Fitting a nanobody to a DUF4406 domain-containing protein

A tyrosine, set just ahead of a proline and a glycine in a long loop, was the landmark of the site on our target, a DUF4406 domain-containing protein. Helices, a strand and other loops supplied the rest of the surface. The binder was a nanobody, altered by one or two swaps at a time, and each design was compared with the best one so far, the reference. All the structures and effects that follow were predicted by computer rather than measured, and real binding may differ.

The target's sequence was: MKKLFISQPMRGLSDKEILKTREEIRVRAEKAIGEPVELIDSFIEDYPGEINKSIPVWYLGKSIQLLSQADIAYFGGDWRNARGCRIEYEIADKYEIKIIEE

The nanobody started as: EVQLVESGGGVVQPGRSLRLSCAASGFTISDYEMHWVRQAPGKGLEWIGNIRTDGTTNYNPSLKSLVTISRDDSTNTLYLQMNSLRAEDTAIYYCARAPSSFAGHGDFDYWGKGTLVTVSS

Residues were numbered sequentially along each chain, not by an antibody scheme, and every swap was in the binder.

The first design was T53A/F102R, in CDR2 and CDR3. The starting nanobody could not be placed reliably on the target, so Thr53 and Phe102 had no identifiable partners. Computed binding stayed about level. The variant's placement was uncertain too, and the start remained the reference.

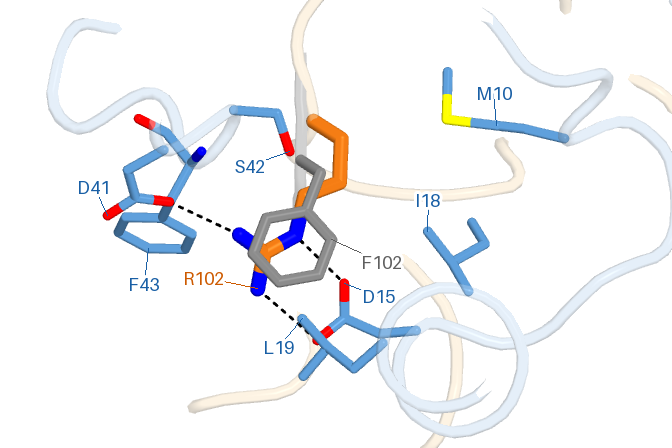
F102R is shown near target Met10, Asp15 and Phe43, with the old side chain gray, the new one orange and the target's residues blue. Each close-up shows one of several predicted models, with close polar atoms joined by dashes; the text follows the consensus of the predictions, so the two can differ.

F108W/D109Y put larger, aromatic side chains near the end of CDR3, where neither old residue had dependable contacts. The modelled interaction got weaker. No trustworthy arrangement emerged to explain why, and the pair was dropped.

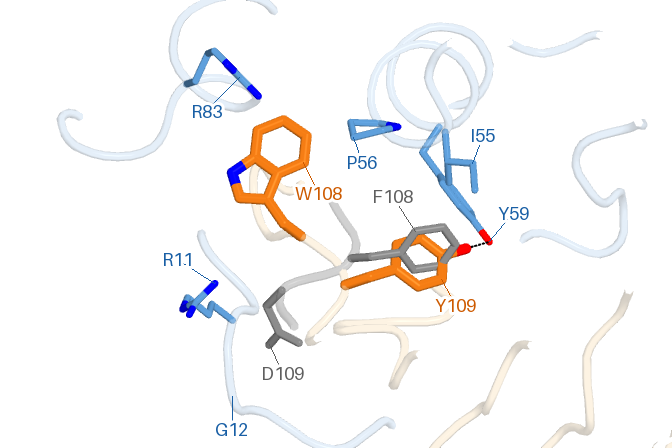
F108W/D109Y appears with target Arg11, Ile55, Pro56 and Arg83.

S100K/G104M replaced two small CDR3 residues, again without known partners, by long, flexible ones. This was expected to hurt. The complex remained ill defined, so neither swap could be singled out.

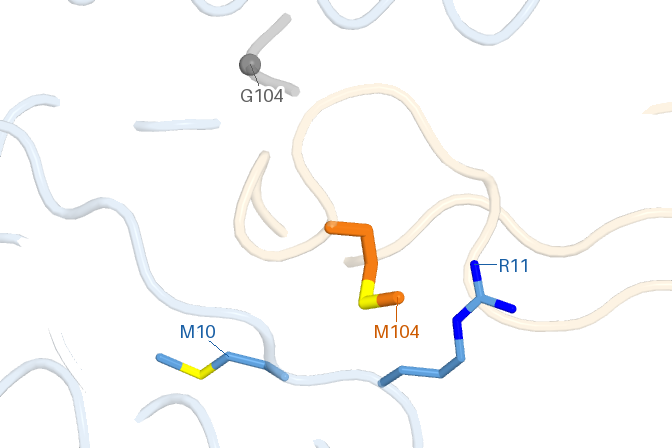
G104M is drawn beside target Met10 and Arg11, with the old binder overlaid on the new pose.

S101F/F102L changed two CDR3 neighbours, Ser101 and Phe102, whose contacts were likewise unresolved. Computed binding went up sharply, and this design became the reference. The nanobody now had a well-defined position. Its Phe101 lay against target Met10, Asp15, Ile18, Leu19, Ser42 and Phe43. Its Leu102 nestled among target Ile44, Tyr59, Lys62, Ser63 and Leu66, with a hydrogen bond between its backbone and that of target Ser42. Burying two hydrophobic side chains in adjacent, largely nonpolar patches probably anchored the loop, though the credit belonged to the pair.

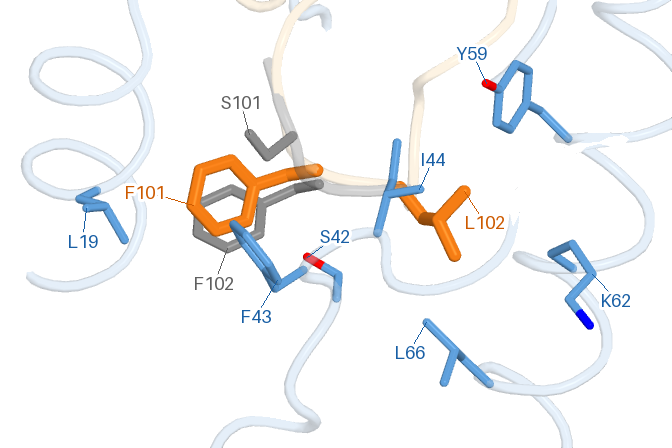
S101F/F102L is shown among target Leu19, Phe43, Ile44, Tyr59 and Leu66.

Next came N50M/L102V. Asn50, in CDR2, touched and hydrogen-bonded to target Tyr47, the loop tyrosine, while binder Leu102 occupied the patch just described. The result was computed to be strongly unfavorable. Met50 still touched the tyrosine, but without the bond. Val102 kept its backbone bond yet no longer reached target Lys62 or Leu66. Bonds from binder Arg52 to target Tyr47 and binder Ala103 to target Ser63 also disappeared. Lost polar pairing, the shorter reach of valine, or both could have been responsible.

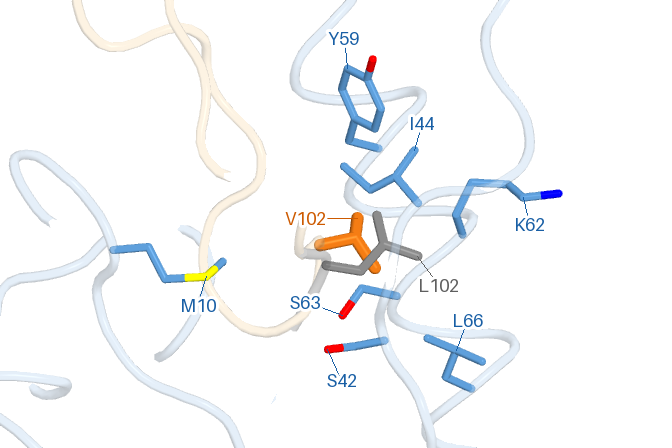
L102V appears with target Ile44, Tyr59, Lys62 and Leu66.

D107E lengthened a CDR3 aspartate that rested on target Pro56 and formed a salt bridge with target Arg83. The modelled interaction hardly changed, and the reference stood. Glu107 made the same contacts, suggesting that this position could absorb an extra methylene with the negative charge preserved.

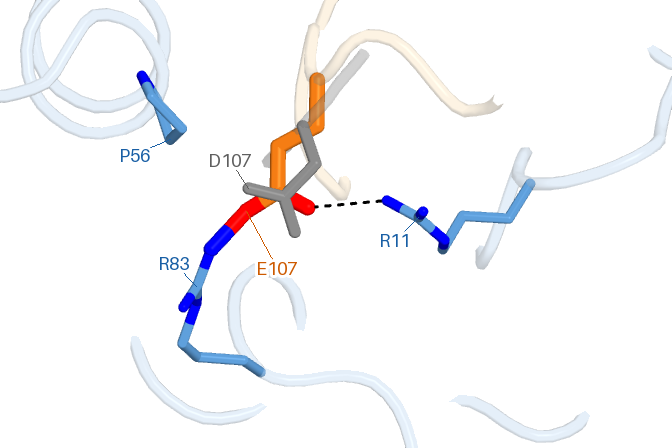
D107E is drawn with target Arg11, Pro56 and Arg83.

G104S added a small side chain to CDR3 at Gly104, whose backbone hydrogen-bonded to target Glu88. Computed binding went down. Ser104 bonded to the backbone of target Gln8 instead, and next door, binder Ala103 lost its contact with target Phe5 and its bond to target Ser63. Glycine allows tight approaches and unusual backbone angles, so even serine may have disturbed the loop's seating.

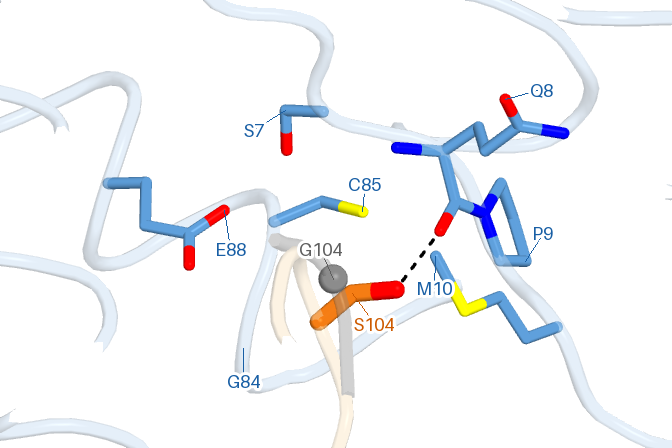
G104S is shown beside target Gln8, Gly84 and Glu88.

L102P/A103N replaced both the leucine lying between target Ile44 and Leu66 and the alanine that met target Phe5 and Ser63. The modelled interaction became much weaker, and the nanobody could no longer be positioned with confidence. Proline restricts the backbone and lacks an amide hydrogen, while asparagine is larger and more polar than alanine. Either might have spoiled the fit.

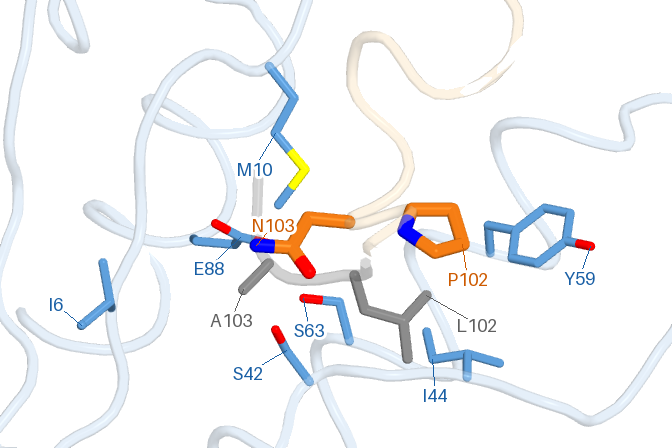
L102P/A103N appears among target Ser42, Ile44, Tyr59 and Ser63.

In CDR1, H35G removed a histidine ring that leaned against target Tyr47. That single swap was expected to hurt greatly. Gly35 made no lasting contact with the target, which suggested that the histidine had formed an important part of the tyrosine's seat.

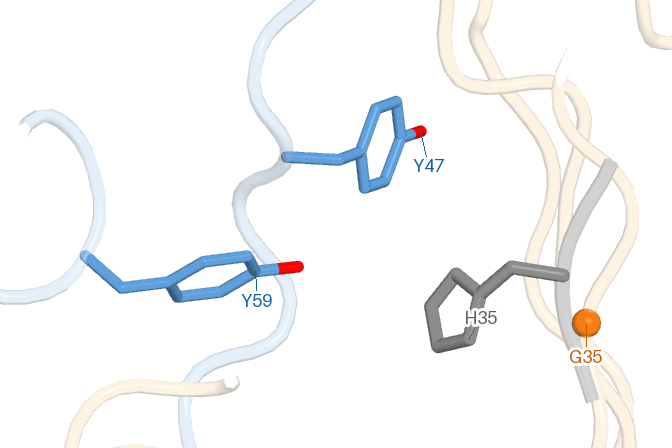
H35G is drawn with target Tyr47 and Tyr59.

T53S/G104N altered Thr53, which grazed target Asp15, and Gly104, with its backbone bond to target Glu88. Computed binding fell steeply. Yet new contacts formed: Ser53 hydrogen-bonded to target Asp15, and Asn104 bonded to target Ile6 and Ser63 while touching Ser7 and Met10. Binder Asp31, Ala103 and His105 gained contacts as well. Meanwhile, binder Phe101 lost target Asp15, and binder Leu102 lost target Lys62 and Ser63. The added bonds apparently could not repay the disturbed packing, although neither swap was tested alone.

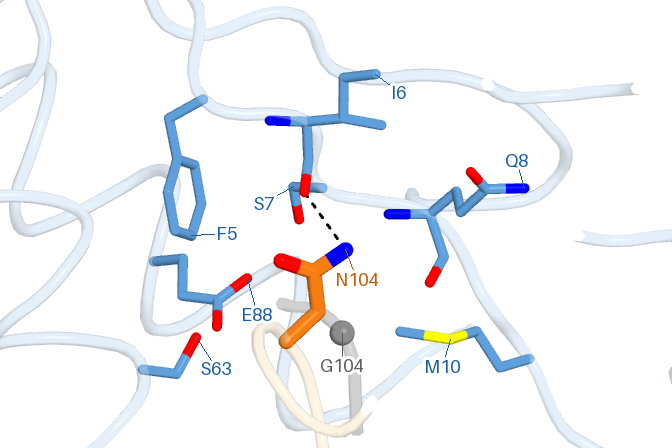
G104N is shown with target Ile6, Ser7, Met10, Ser63 and Glu88.

P99I exchanged a CDR3 proline that sat against target Met10. It was computed to be highly unfavorable. Ile99 touched both Met10 and Arg11 of the target, but the whole nanobody shifted. In its framework, Leu45 switched its backbone bond from target Asn52 to Ile51 and came away from target Ile55. Proline's rigidity may have held CDR3 in a shape that let loop and framework fit at the same time.

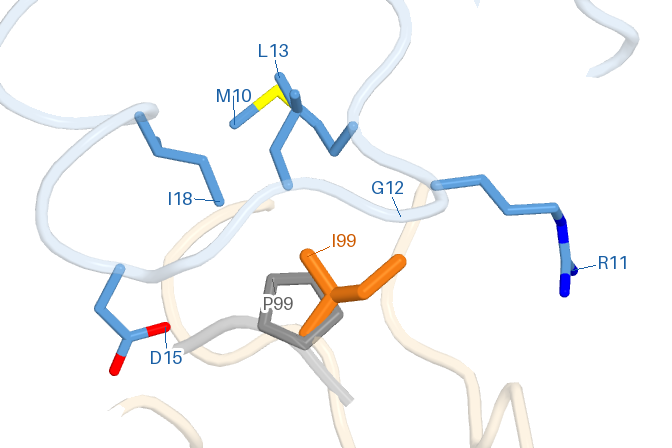
P99I appears beside target Met10, Arg11 and Ile18.

D31N took the charge off a CDR1 aspartate that only brushed target Ser14 and Asp15. The modelled interaction got far weaker, with no reliable placement left. Such light contacts did not explain so large a loss.

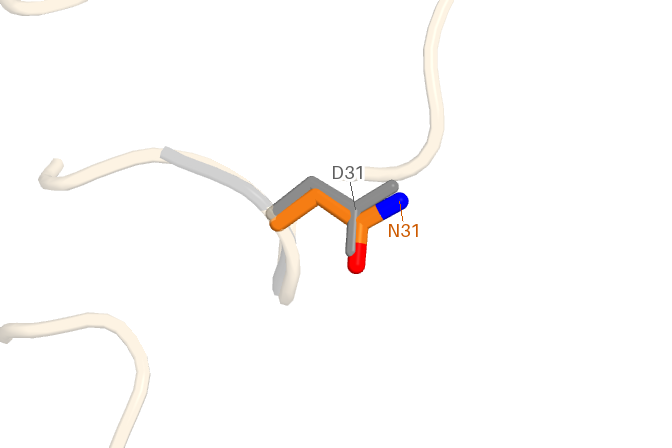
D31N is overlaid on the earlier design's pose, with no target residue near enough to draw.

H105D put an acid in place of a CDR3 histidine that contacted target Tyr59. The swap was expected to help, and it was carried into a new reference. Asp105 lay against target Ala82, while binder Phe101 gave up its contact with target Met10. A short, negative side chain may have suited the stretch around target Ala82 and its positive neighbour Arg83, though no salt bridge from Asp105 appeared.

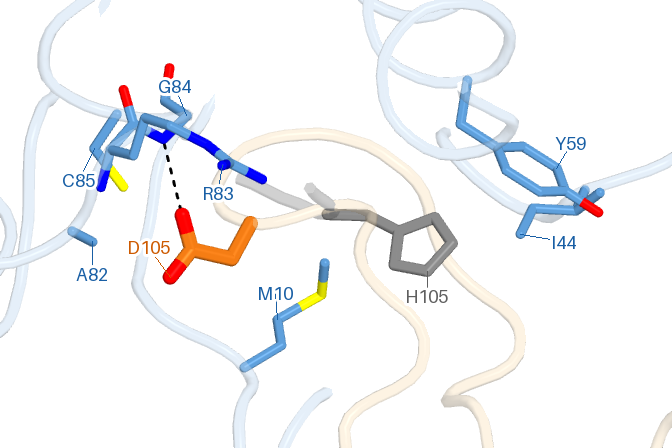
H105D is drawn with target Tyr59, Ala82, Arg83 and Gly84.

Y32F/L102E followed. Tyr32, in CDR1, hydrogen-bonded to the backbone of target Gly12 and lay along target Leu13 and Ser14, while binder Leu102 still filled its patch beside target Ile44 and Leu66. Computed binding dropped a long way, and the arrangement became uncertain. Placing a charge in a largely nonpolar patch was a plausible cause, but the missing tyrosine hydroxyl could also have mattered.

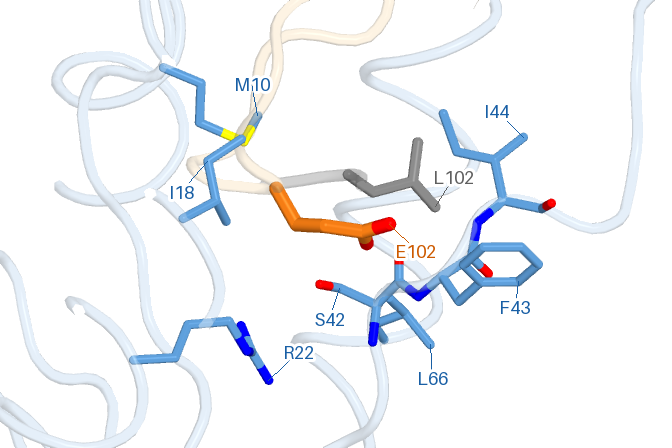
L102E is overlaid on the earlier design's pose near target Ser42, Phe43, Ile44 and Leu66.

S100Y enlarged a CDR3 serine that hydrogen-bonded to target Asp15 through both side chain and backbone, touched target Phe43, and paired backbones with target Ile44. This was expected to hurt badly. No dependable complex remained, perhaps because a tyrosine ring could not fit where serine had drawn so close to the target.

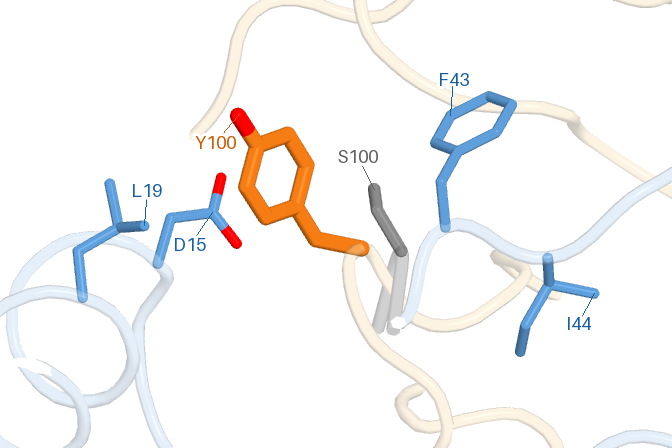
S100Y is shown with target Asp15, Leu19, Phe43 and Ile44.

F101L substituted a smaller hydrophobic group for the ring that lay against target Asp15, Ile18, Leu19, Ser42 and Phe43. The modelled interaction weakened greatly. On the target, Leu101 kept Ile18, Ser42 and Phe43 and picked up Arg22, but lost Asp15 and Leu19. Being nonpolar was apparently not enough, and this patch seemed to need the breadth of a ring.

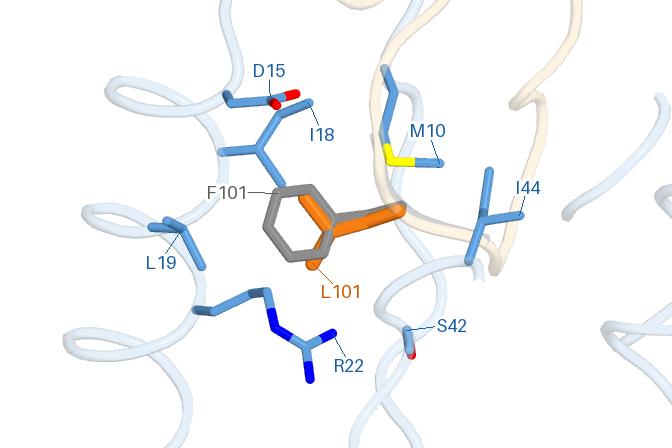
F101L appears among target Asp15, Ile18, Leu19 and Arg22.

D31G removed the side chain of Asp31, with its glancing contacts to target Ser14 and Asp15. Computed binding went far down, and the nanobody again lost its defined position. Both asparagine and glycine lacked the negative charge, hinting at a role in electrostatics or loop shape, but the contacts could not settle it.

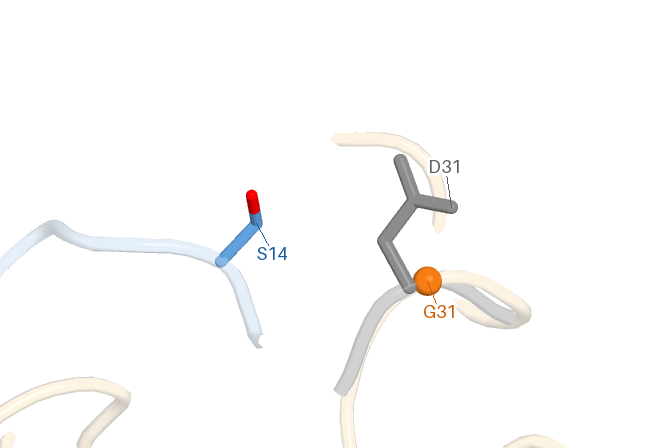
D31G is overlaid on the earlier design's pose beside target Ser14.

G106F placed a large ring at a CDR3 glycine that had no consistent contact with the target. The modelled interaction got stronger, making this design the reference. Phe106 settled against target Ile44 and Tyr59, while binder Pro99 lost a contact with target Ile18. Since binder Leu102 also met that isoleucine and tyrosine, the ring probably extended an existing hydrophobic cluster.

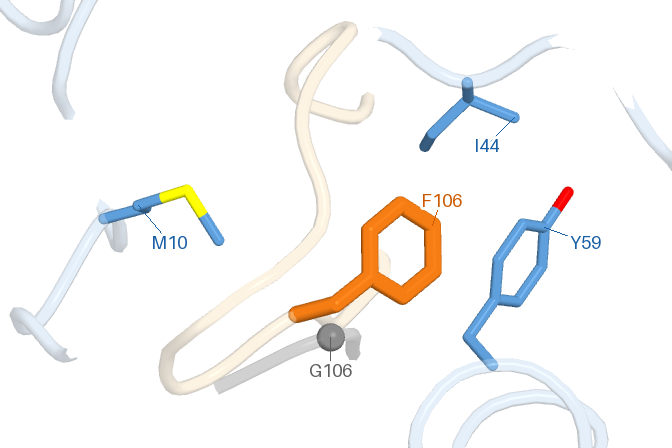
G106F is drawn with target Met10, Ile44 and Tyr59.

F101N put a small amide in place of the ring spanning target Asp15, Ile18, Leu19, Ser42 and Phe43. It was computed to be very unfavorable. Asn101 left that patch and hydrogen-bonded to target Ile44 and Tyr47. Binder Thr53 and Leu102 gained contacts, but binder Asn50 lost its bond to target Tyr47, and binder Arg52 let go of target Phe43 and Ile44. As with leucine, the likeliest cost was the missing aromatic surface, which new hydrogen bonds did not offset.

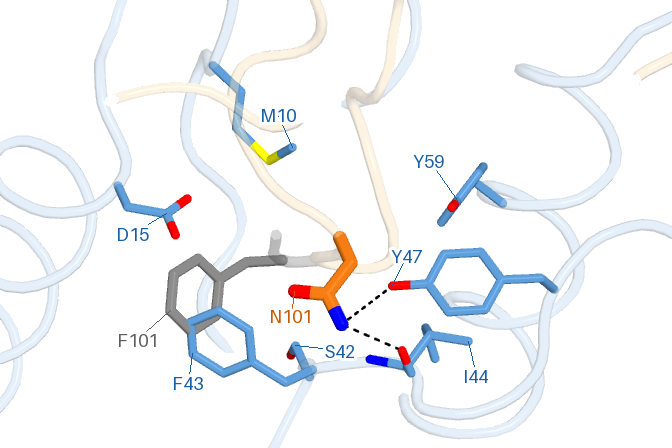
F101N is shown with target Ser42, Phe43, Ile44 and Tyr47.

The best design overall therefore carried S101F/F102L/H105D/G106F, all in CDR3. Its computed binding was far above that of the start, and its interface was predicted with confidence.

Its sequence was: EVQLVESGGGVVQPGRSLRLSCAASGFTISDYEMHWVRQAPGKGLEWIGNIRTDGTTNYNPSLKSLVTISRDDSTNTLYLQMNSLRAEDTAIYYCARAPSFLAGDFDFDYWGKGTLVTVSS

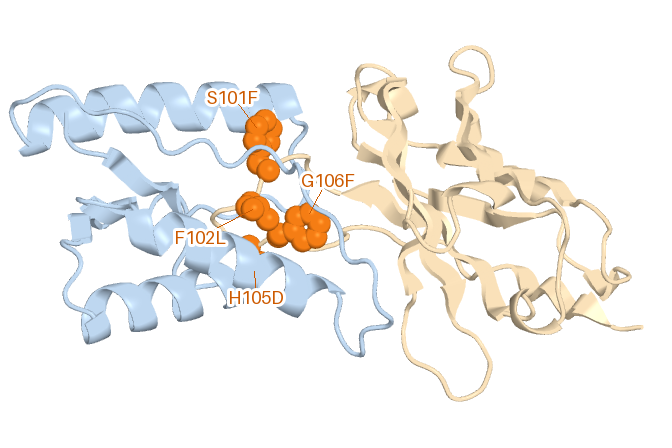
The whole final complex shows the target in pale blue and the binder in pale orange, with the side chains of S101F/F102L/H105D/G106F as orange spheres.

So what did this target want from a binder? Above all, the predictions favored a hydrophobic core in CDR3: an aromatic ring at 101 against target Ile18, Leu19 and Phe43, a leucine at 102 reaching from target Ile44 to Leu66, and another ring at 106 on target Ile44 and Tyr59. Around that core they favored compact residues that probably shaped the loop, namely binder Pro99, Ser100 and Gly104. Acids suited the neighbouring surface. In the final model, binder Asp105 hydrogen-bonded to the backbones of target Gln8 and Gly84, and binder Asp107 formed salt bridges with target Arg11 and Arg83. Glutamate at 107 had served about equally well.

Outside CDR3, the predictions favored keeping binder His35 and the hydrogen-bonding Asn50 and Arg52 around target Tyr47. They also favored keeping binder Asp31, however idle it looked. They argued against shrinking the ring at 101, adding bulk at 100 or 104, and replacing the proline at 99. They also argued against valine, proline or glutamate at 102, though each was tested only alongside another swap. And in these models, extra hydrogen bonds were a poor trade whenever they came at the expense of the central packing.